# Mutating a nanobody against a cold shock domain-containing protein

The target is a cold shock domain-containing protein from Gammaproteobacteria, possibly one domain of the full protein: MLTAVLLTSTTSAPADDEDEDEETAEYDSDDFEEGTVKWFNTKKGYGFITRDQGDDIFVHFRNIKGQGRRSLNDGQKVTYVVIEGDKGLQADHVSPLG

The starting binder is a nanobody (VHH): EVQLVESGGGLVQPGGSLTLSCAASGFTSRIVDYAWYRQAPGKKRELVAGVDLFGDTRYMDSVKGRFTISRDNAKNSVYLQMNSLRAEDTAVYYCAATEITPDRGIIDYWGQGTLVTVSS

Computed backbone of the complex, before any changes:
């Protein structure tokens, strides 16, 4: 019995549609950008990332991957996706590059 | 220049209700937080309620369940619905807003205050 192998079947085939075929969790790898934290205020829980294209994008601690109150360091390299909405552009799924 | 203008204060009987409004104008970047503070004579100014960019709210314990903060981003406004008012809610109420910019600008703005008096 290959329990570990079966667990890899949960590796998430990126789905090909809304019916979840694996890496379709929320975002494709193609949606991720790289950038550098411009500043992050740990007490307030937000800051900005400078995108590689040069403009700045807002980041809140809730959108940093991890548990609890997440934070970033100034100058830290990160990956993230850009989400759009009525509130404007912001970074999501923010994590260390690497 | 940024201005916060409060309105809706006044005299009300215990158990009554009031809605405070605050309109923000003149900002050039993103407002991340709105809050209402209050100050009664001889007391320190205290946070009453806050709402962040995502709509998450927080309240001081003594107003929880009675007061509701909300924001309307299209109108750049924040509101405080105050129900079941008590004498101890008598205070000047201040609107506050926090603007941020990519150049490390975290800037707090304050309104002039609106008086709420709860009295028989």
């Amino acid at each position: 019995m290959l329990t570990a192998v079966l667990l890899t079947s949960t590796t998430s085939a990126p789905a090909d549609d809304e019916d979840e075929d694996e890496e379709t969790a929320e975002y494709d790898s193609d949606d991720f950008e790289e950038g550098t934290v411009k500043w992050f205020n740990t007490k307030k829980g937000y800051g900005f990332i400078t995108r590689d294209q040069g403009d700045d994008i807002f980041v809140h601690f809730r959108n940093i991957k991890g548990q609890g109150r997440r934070s970033l360091n100034d100058g830290q390299k990160v990956t993230y996706v850009v989400i759009e909405g009525d509130k404007g552009l912001q970074a999501d799924h923010v994590s260390p590059l690497g | 220049e940024v201005q916060l203008v409060e309105s809706g204060g006044g005299l009300v009987q215990p158990g009554g209700s009031l809605t405070l409004s605050c309109a923000a104008s003149g900002f050039t970047s993103r407002i991340v937080d709105y809050a209402w503070y209050r100050q009664a004579p001889g007391k320190k100014r205290e946070l009453v309620a806050g709402v962040d960019l995502f709509g998450d709210t927080r309240y001081m314990d003594s107003v929880k369940g009675r007061f509701t903060i909300s924001r309307d981003n299209a109108k750049n406004s924040v509101y405080l619905q105050m129900n079941s008012l008590r004498a101890e809610d008598t205070a000047v109420y201040y609107c506050a807003a926090t603007e941020i910019t990519p150049d490390r600008g975290i800037i707090d703005y304050w309104g002039q205050g609106t008086l709420v008096t709860v009295s028989s």

The site lies mainly on the target's strands, which present the aromatic residues Trp39, Tyr46, Phe48 and Phe58, along with His60. Its charged residues include Lys38, Lys44, Asp56, Arg62 and Lys87. The starting nanobody meets it with all three binding loops, CDR1, CDR2 and CDR3.

Numbering is sequential along each chain and follows no antibody scheme. All structures and effects on binding are computed with a model, not measured. Each design is made from, and compared with, the current lead, which is initially the starting nanobody.

## CDR1 and CDR3 on the aromatic face

Design 1 mutates the binder's valine 32 to methionine and aspartate 103 to tryptophan. The valine rests against target Tyr46, and the aspartate forms a salt bridge with target Lys38. The pair is predicted to diminish binding sharply. The binder can no longer be placed reliably, so its new contacts are unknown. Added bulk and the loss of a charge pair are both plausible causes.

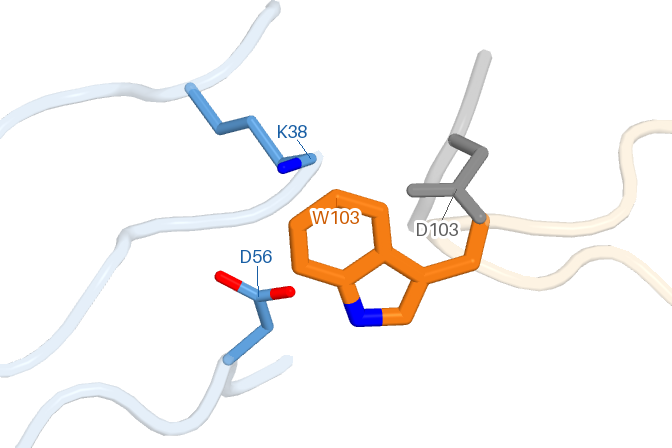
Aspartate 103 to tryptophan is shown with the old side chain in gray, the new one in orange, and target Lys38 and Asp56 in blue. These views use one predicted model apiece and draw its polar contacts as dashes; a bond that most other predictions lack is treated as absent in the text.

Design 2 changes threonine 98 to phenylalanine and isoleucine 100 to tyrosine in CDR3. The threonine only grazes target Tyr46, whereas the isoleucine lies against target Tyr46, Phe48 and Phe58. Predicted binding is greatly diminished, and no dependable complex emerges. Two new rings may be more than this already aromatic surface can accommodate.

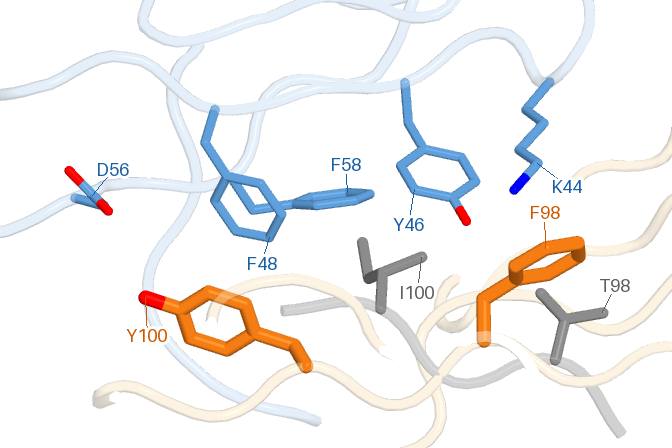
Isoleucine 100 to tyrosine and threonine 98 to phenylalanine appear with target Tyr46, Phe48 and Phe58.

Design 3 mutates valine 32 to isoleucine, adding one carbon to a binder side chain that touches target Tyr46. This is predicted to diminish binding. The isoleucine keeps the tyrosine contact, but the binder moves, perhaps to make room for it.

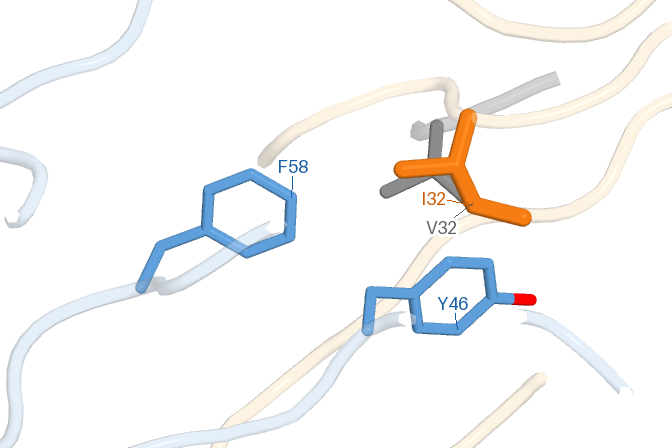
Valine 32 to isoleucine is drawn with target Tyr46 and Phe58.

Design 4 changes isoleucine 31 to arginine, at a CDR1 position with no consistent target contact. The mutation is predicted to boost binding, and this design becomes the current lead. The arginine lies along target Phe58 and Lys87 and hydrogen-bonds to the backbone of target Lys87 and Leu89. Its long stem and hydrogen-bonding tip probably suit a spot where a ring adjoins exposed backbone.

The binder also settles into a new position. Its Arg30 gives up target Phe58 and Leu89, and its Val32 leaves target Tyr46. Binder Asp33 now hydrogen-bonds to that tyrosine, and binder Phe54 reaches target Phe58.

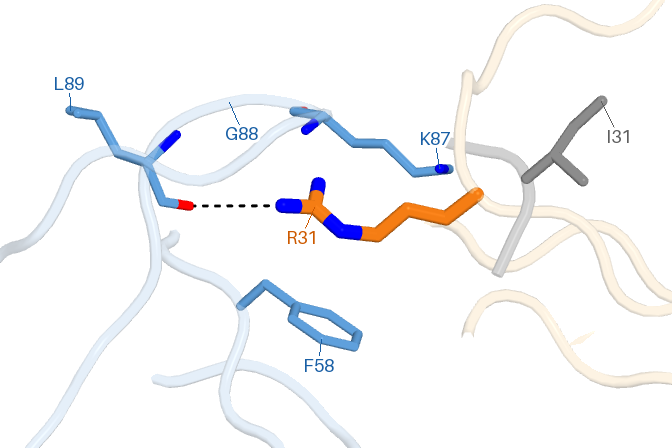
Isoleucine 31 to arginine is shown with target Phe58, Lys87, Gly88 and Leu89.

## Around target Lys44 and Tyr46

Design 5 mutates threonine 98 to glutamate and aspartate 108 to glutamate in CDR3. In the current lead, the threonine brushes target Lys44 and the aspartate has no regular partner on the target. Together they are predicted to boost binding, and both are carried forward. Binder Glu98 forms a salt bridge with target Lys44, while binder Glu108 makes no lasting contact. The new charge pair is the likelier explanation, although neither mutation is tested alone.

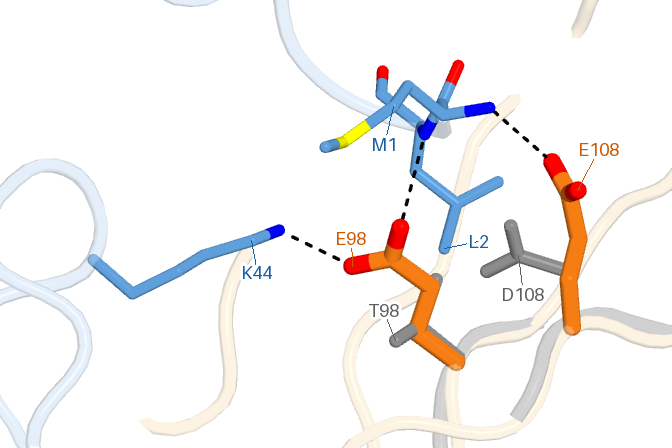
Threonine 98 to glutamate and aspartate 108 to glutamate appear with target Met1, Leu2 and Lys44, with the two binders superposed.

Design 6 changes aspartate 33 to tryptophan and glutamate 98 to alanine. These binder residues supply the hydrogen bond to target Tyr46 and the salt bridge to target Lys44, respectively. The combination is predicted to diminish binding severely, and the binder's placement becomes uncertain. Removing two neighboring polar links at once could account for this, as could the size of the tryptophan.

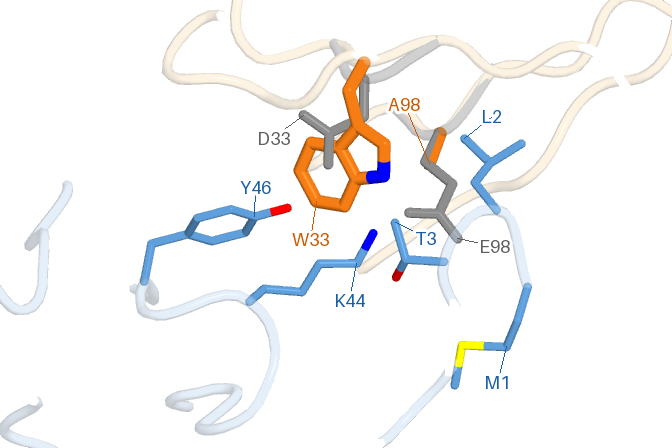
Aspartate 33 to tryptophan and glutamate 98 to alanine appear with target Lys44 and Tyr46, with the two binders superposed.

Design 7 mutates aspartate 33 to phenylalanine and tyrosine 34 to glycine in CDR1. Only the aspartate engages the target, through its hydrogen bond to target Tyr46. Binding is predicted to be greatly diminished. Neither new residue holds a target contact, although binder Leu53 gains target Phe58 and binder Phe54 gains target Arg62. The missing hydrogen bond may matter, and glycine may also loosen the base of the loop.

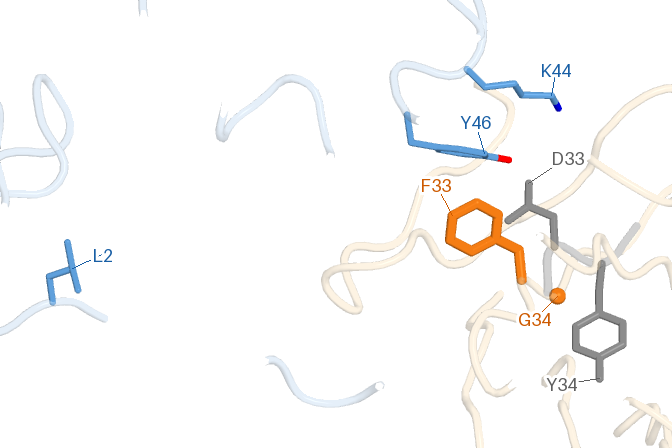
Aspartate 33 to phenylalanine and tyrosine 34 to glycine are drawn with target Leu2, Lys44 and Tyr46.

## The target's Lys87 loop and the central strands

Design 8 changes the binder's arginine 30 to tryptophan. The arginine leans on target Lys87 and hydrogen-bonds to its backbone. This single mutation is predicted to diminish binding sharply. Tryptophan touches target Lys87 and Gln90, but the hydrogen bond is gone and binder Arg31 no longer lies against the lysine. A rigid, bulky ring seems to disturb the way the adjacent arginines share this loop.

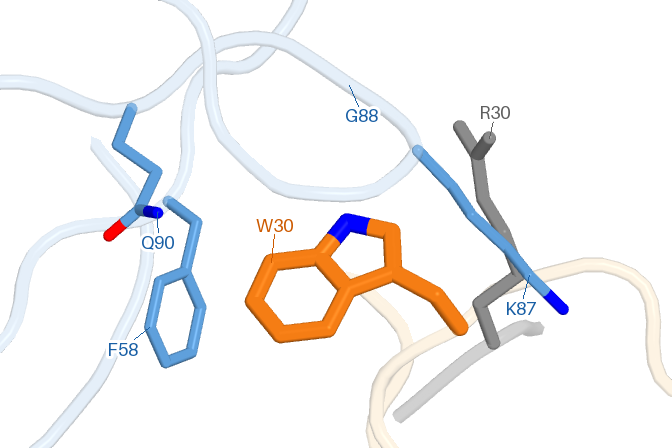
Arginine 30 to tryptophan is shown with target Phe58, Lys87, Gly88 and Gln90.

Design 9 mutates isoleucine 100 to lysine and threonine 101 to phenylalanine in CDR3. The isoleucine now sits against target Trp39 and Tyr46, and the threonine's backbone hydrogen-bonds to that tryptophan. Predicted binding is severely diminished, with no well-defined arrangement of the two chains. Burying a charge among rings is probably costly, though the phenylalanine could also disrupt the loop.

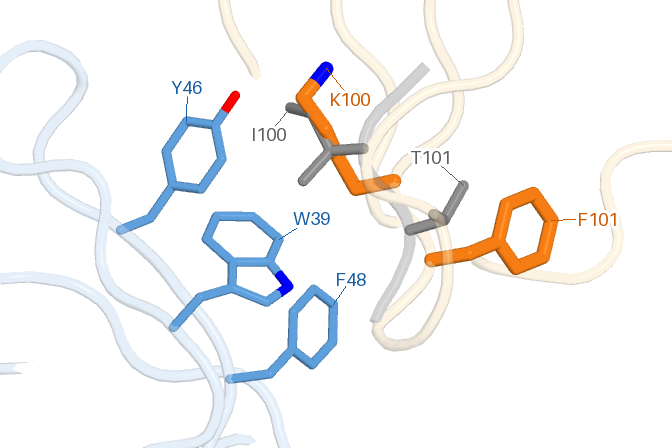
Isoleucine 100 to lysine and threonine 101 to phenylalanine appear with target Trp39, Tyr46 and Phe48.

Design 10 changes arginine 31 to phenylalanine and alanine 35 to phenylalanine in CDR1. The arginine contacts target Phe58 and Lys87, while the alanine has no stable contact. The pair is predicted to diminish binding. Binder Phe31 keeps both partners and adds target Phe48, whereas binder Phe35 finds none. Binder Leu53 trades target Tyr46 for Phe58, and binder Ile106 gains target Asn41. A ring may replace arginine's packing but not its polar tip, or the bulk at position 35 may strain the nanobody itself.

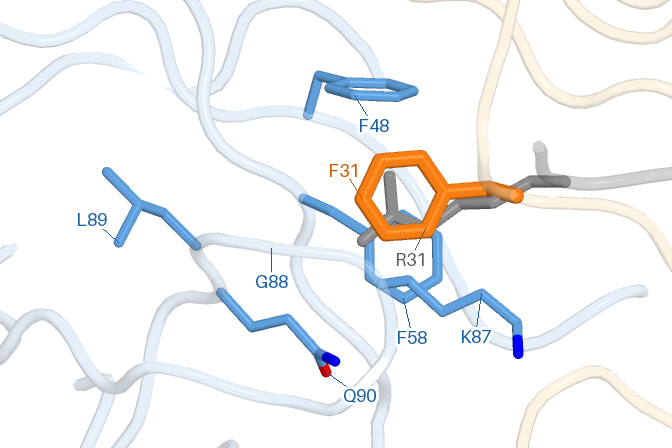
Arginine 31 to phenylalanine is drawn with target Phe48, Phe58, Lys87 and Leu89.

Design 11 mutates arginine 31 to isoleucine, putting the starting residue where the binder meets target Phe58 and Lys87. This is predicted to diminish binding greatly. The isoleucine makes no sustained contact, and the binder moves so that its Arg30 returns to target Phe58 and Leu89 and its Val32 to target Tyr46. Together with design 4, this suggests that the side chain at position 31 determines how CDR1 is seated.

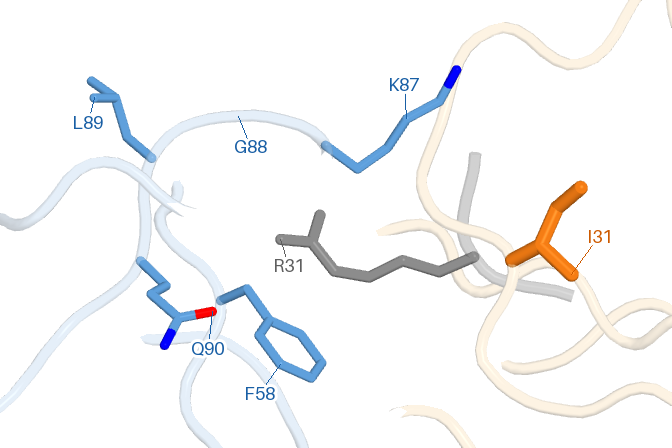
Arginine 31 to isoleucine is shown with target Phe58, Lys87 and Leu89.

Design 12 changes the binder's arginine 30 to aspartate and proline 102 to aspartate. The arginine touches target Lys87 and bonds to its backbone. The proline rests on target Phe48 and Asp56, with a backbone hydrogen bond to target Trp39. The mutations are predicted to diminish binding steeply, and no trustworthy contacts can be assigned. An acid at position 102 could repel target Asp56 and sacrifice proline's rigidity, while the short aspartate at 30 is unlikely to replace arginine's interactions.

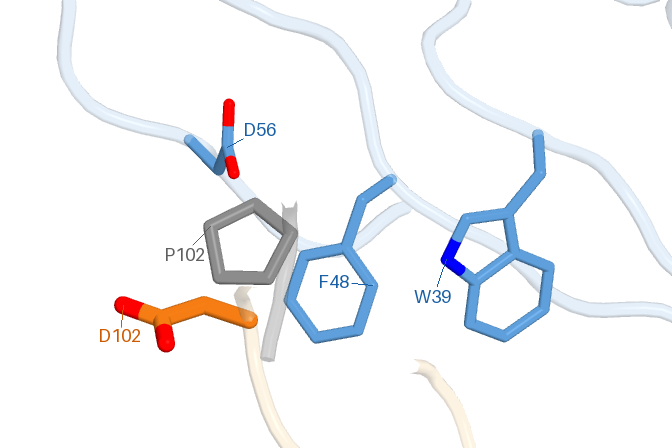
Proline 102 to aspartate appears with target Trp39, Phe48 and Asp56.

## CDR2 and the edges of the site

Design 13 mutates leucine 53 to valine and phenylalanine 54 to methionine in CDR2. Both old residues touch target Tyr46, and the phenylalanine also touches target His60. The design is predicted to boost binding and becomes the current lead. Valine keeps the tyrosine contact, meets target Lys87 and hydrogen-bonds to it through the binder's backbone, while methionine retains only the histidine. Binder Ile100 gains target Phe48, and binder Ile106 gains target Asn41. Slimmer side chains may let the loops sit closer, but the two contributions cannot be separated.

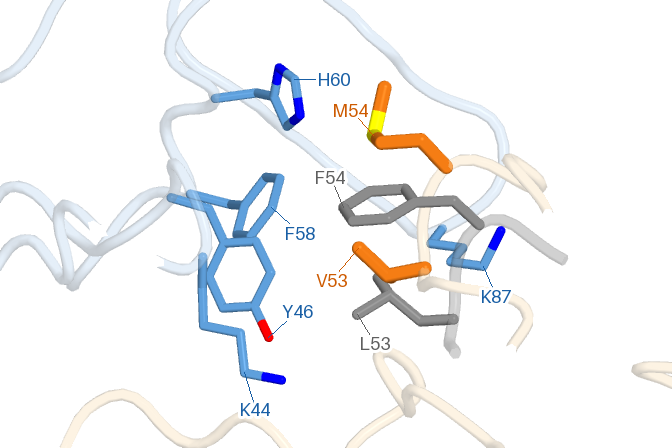
Leucine 53 to valine and phenylalanine 54 to methionine are drawn with target Tyr46, His60 and Lys87.

Design 14 changes threonine 57 to isoleucine, aspartate 103 to serine and isoleucine 107 to threonine. Of these binder residues, only the aspartate engages the target, pairing with target Lys38 while lying near the like charge of target Asp56. Predicted binding is essentially unchanged, and the current lead stays. Serine only skims the lysine, and the other two residues remain without regular contacts. Losing an attraction and a repulsion together may roughly cancel.

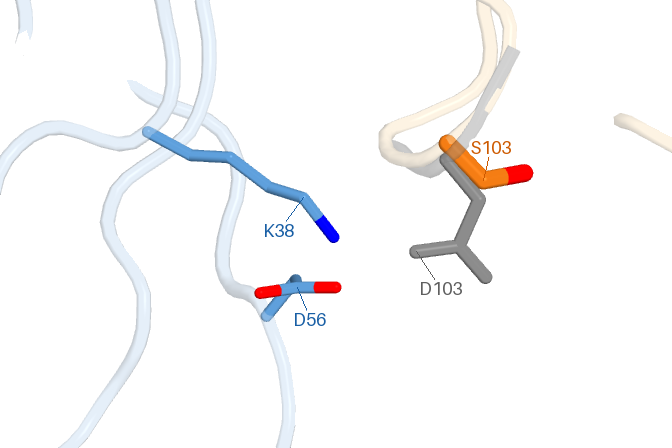
Aspartate 103 to serine is shown with target Lys38 and Asp56.

## The binder loops surrounding target Tyr46

Design 15 mutates isoleucine 100 to phenylalanine, where CDR3 nestles among target Trp39, Tyr46 and Phe48. The mutation is predicted to diminish binding sharply. The ring contacts target Lys44 and Tyr46 instead, and the binder is displaced. Its Asp33 pairs with target Lys44 and its Asp52 bonds to target Tyr46, while its Ile106 loses that tyrosine and its Glu98 loses a contact with target Leu2. Shape appears to matter here as well as hydrophobicity, with a compact branched side chain fitting better than a flat ring.

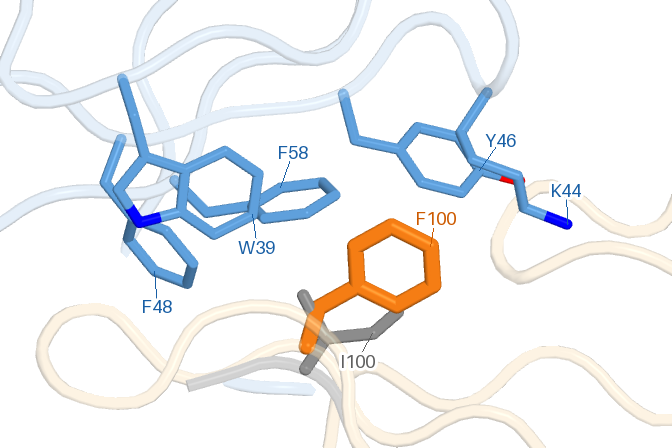
Isoleucine 100 to phenylalanine appears with target Trp39, Lys44, Tyr46 and Phe48.

Design 16 changes the binder's aspartate 33 to tryptophan, threonine 101 to leucine and tyrosine 109 to phenylalanine. The aspartate touches and hydrogen-bonds to target Tyr46, the threonine grazes target Trp39 and Phe48, and position 109 has no consistent contact. Binding is predicted to be greatly diminished. The new tryptophan only brushes target Lys44 and Tyr46, while contacts at the other two positions are unchanged. Binder Val53 loses its hold on target Lys87, and binder Arg71 comes near that like charge. These changes point to position 33, without isolating it.

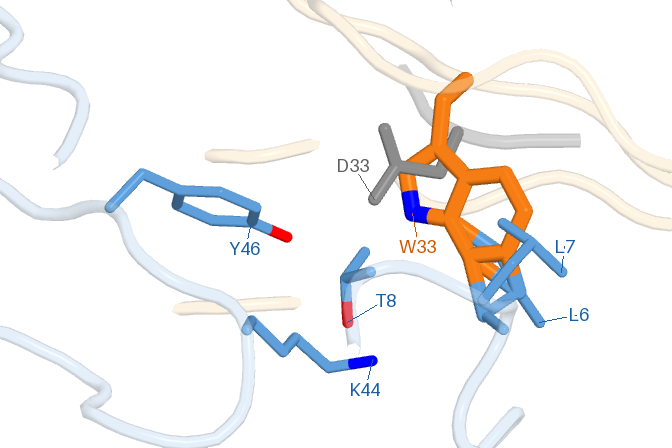
Aspartate 33 to tryptophan is drawn with target Leu6, Leu7, Thr8, Lys44 and Tyr46.

Design 17 mutates valine 32 to isoleucine, threonine 57 to isoleucine and isoleucine 107 to threonine. None of these binder positions keeps a target contact in the current lead. The trio is predicted to boost binding and is carried forward. The binder shifts and its Glu98 leaves target Leu2, but the new residues gain no partners, so the contacts do not explain the result. The same mutation at position 32 is unfavorable in design 3, where it touches target Tyr46, so its effect may depend on its surroundings.

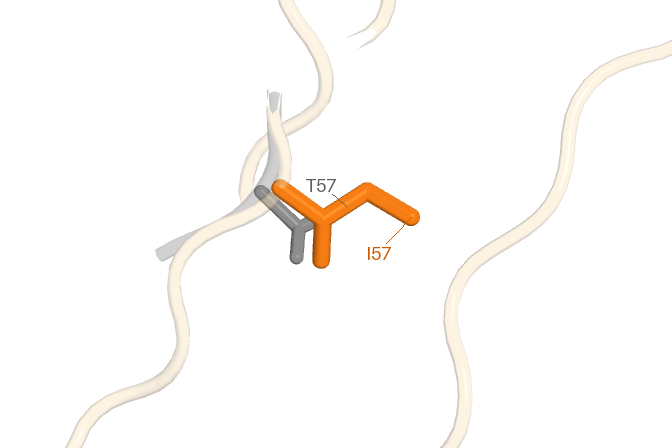
Threonine 57 to isoleucine is shown, with no target residue near enough to draw.

Design 18 changes the binder's arginine 31 to lysine, aspartate 33 to phenylalanine and aspartate 103 to tyrosine. The arginine contacts target Phe58 and Lys87 and bonds to the backbone of target Leu89. Binder Asp33 bonds to target Tyr46, and binder Asp103 pairs with target Lys38 near target Asp56. The combination is predicted to diminish binding severely and leaves the binder's position unresolved. Disturbing three polar links at once is a plausible cause, but no single mutation can be blamed.

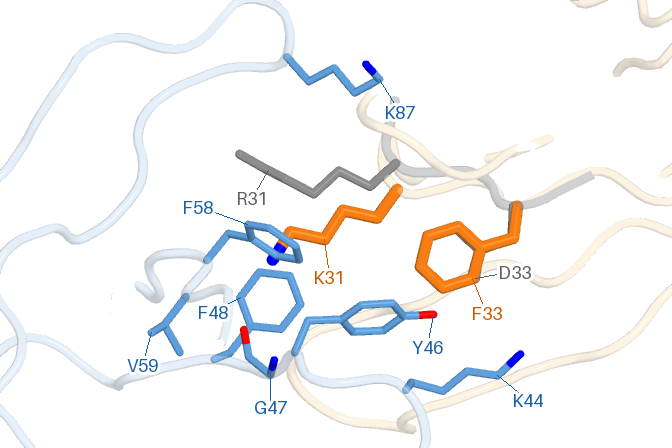
Arginine 31 to lysine and aspartate 33 to phenylalanine appear with target Tyr46, Phe58 and Lys87, with the two binders superposed.

## The interface as a whole

Design 17 is the best overall, with a confidently modelled interface and greatly boosted predicted binding relative to the start. Its sequence is: EVQLVESGGGLVQPGGSLTLSCAASGFTSRRIDYAWYRQAPGKKRELVAGVDVMGDIRYMDSVKGRFTISRDNAKNSVYLQMNSLRAEDTAVYYCAAEEITPDRGITEYWGQGTLVTVSS

It carries the new binder residues Arg31, Ile32, Val53, Met54, Ile57, Glu98, Thr107 and Glu108.

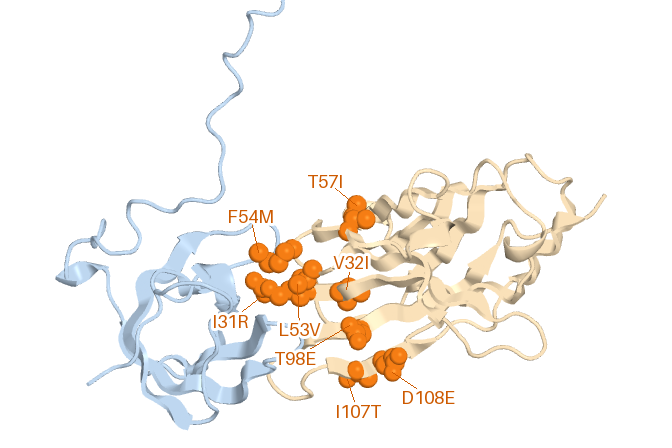
The final complex shows the target in pale blue and the binder in pale orange, with side chains that differ from the start as orange spheres.

The predictions favor compact, nonaromatic side chains over the target's rings. Binder Ile100 fits target Trp39, Tyr46 and Phe48, supported by binder Pro102 and Ile106. In CDR2, the favored pair is Val53, against target Tyr46 and Lys87, and Met54, against target His60.

Around this center, they favor well-placed polar groups. Arginines at binder positions 30 and 31 hold the target's Lys87 loop, with the second also covering target Phe58, and binder Asp33 hydrogen-bonds to target Tyr46. Acids at binder positions 56, 98 and 103 meet target Arg62, Lys44 and Lys38, respectively, although the first is never varied and the last appears replaceable by serine.

The clearest things to avoid in the binder are tryptophan at 30, isoleucine at 31 and phenylalanine at 100, each predicted to be very costly on its own. Aromatic residues at 33, tyrosine or lysine at 100 and aspartate at 102 also look unfavorable, though that evidence comes only from combined mutations.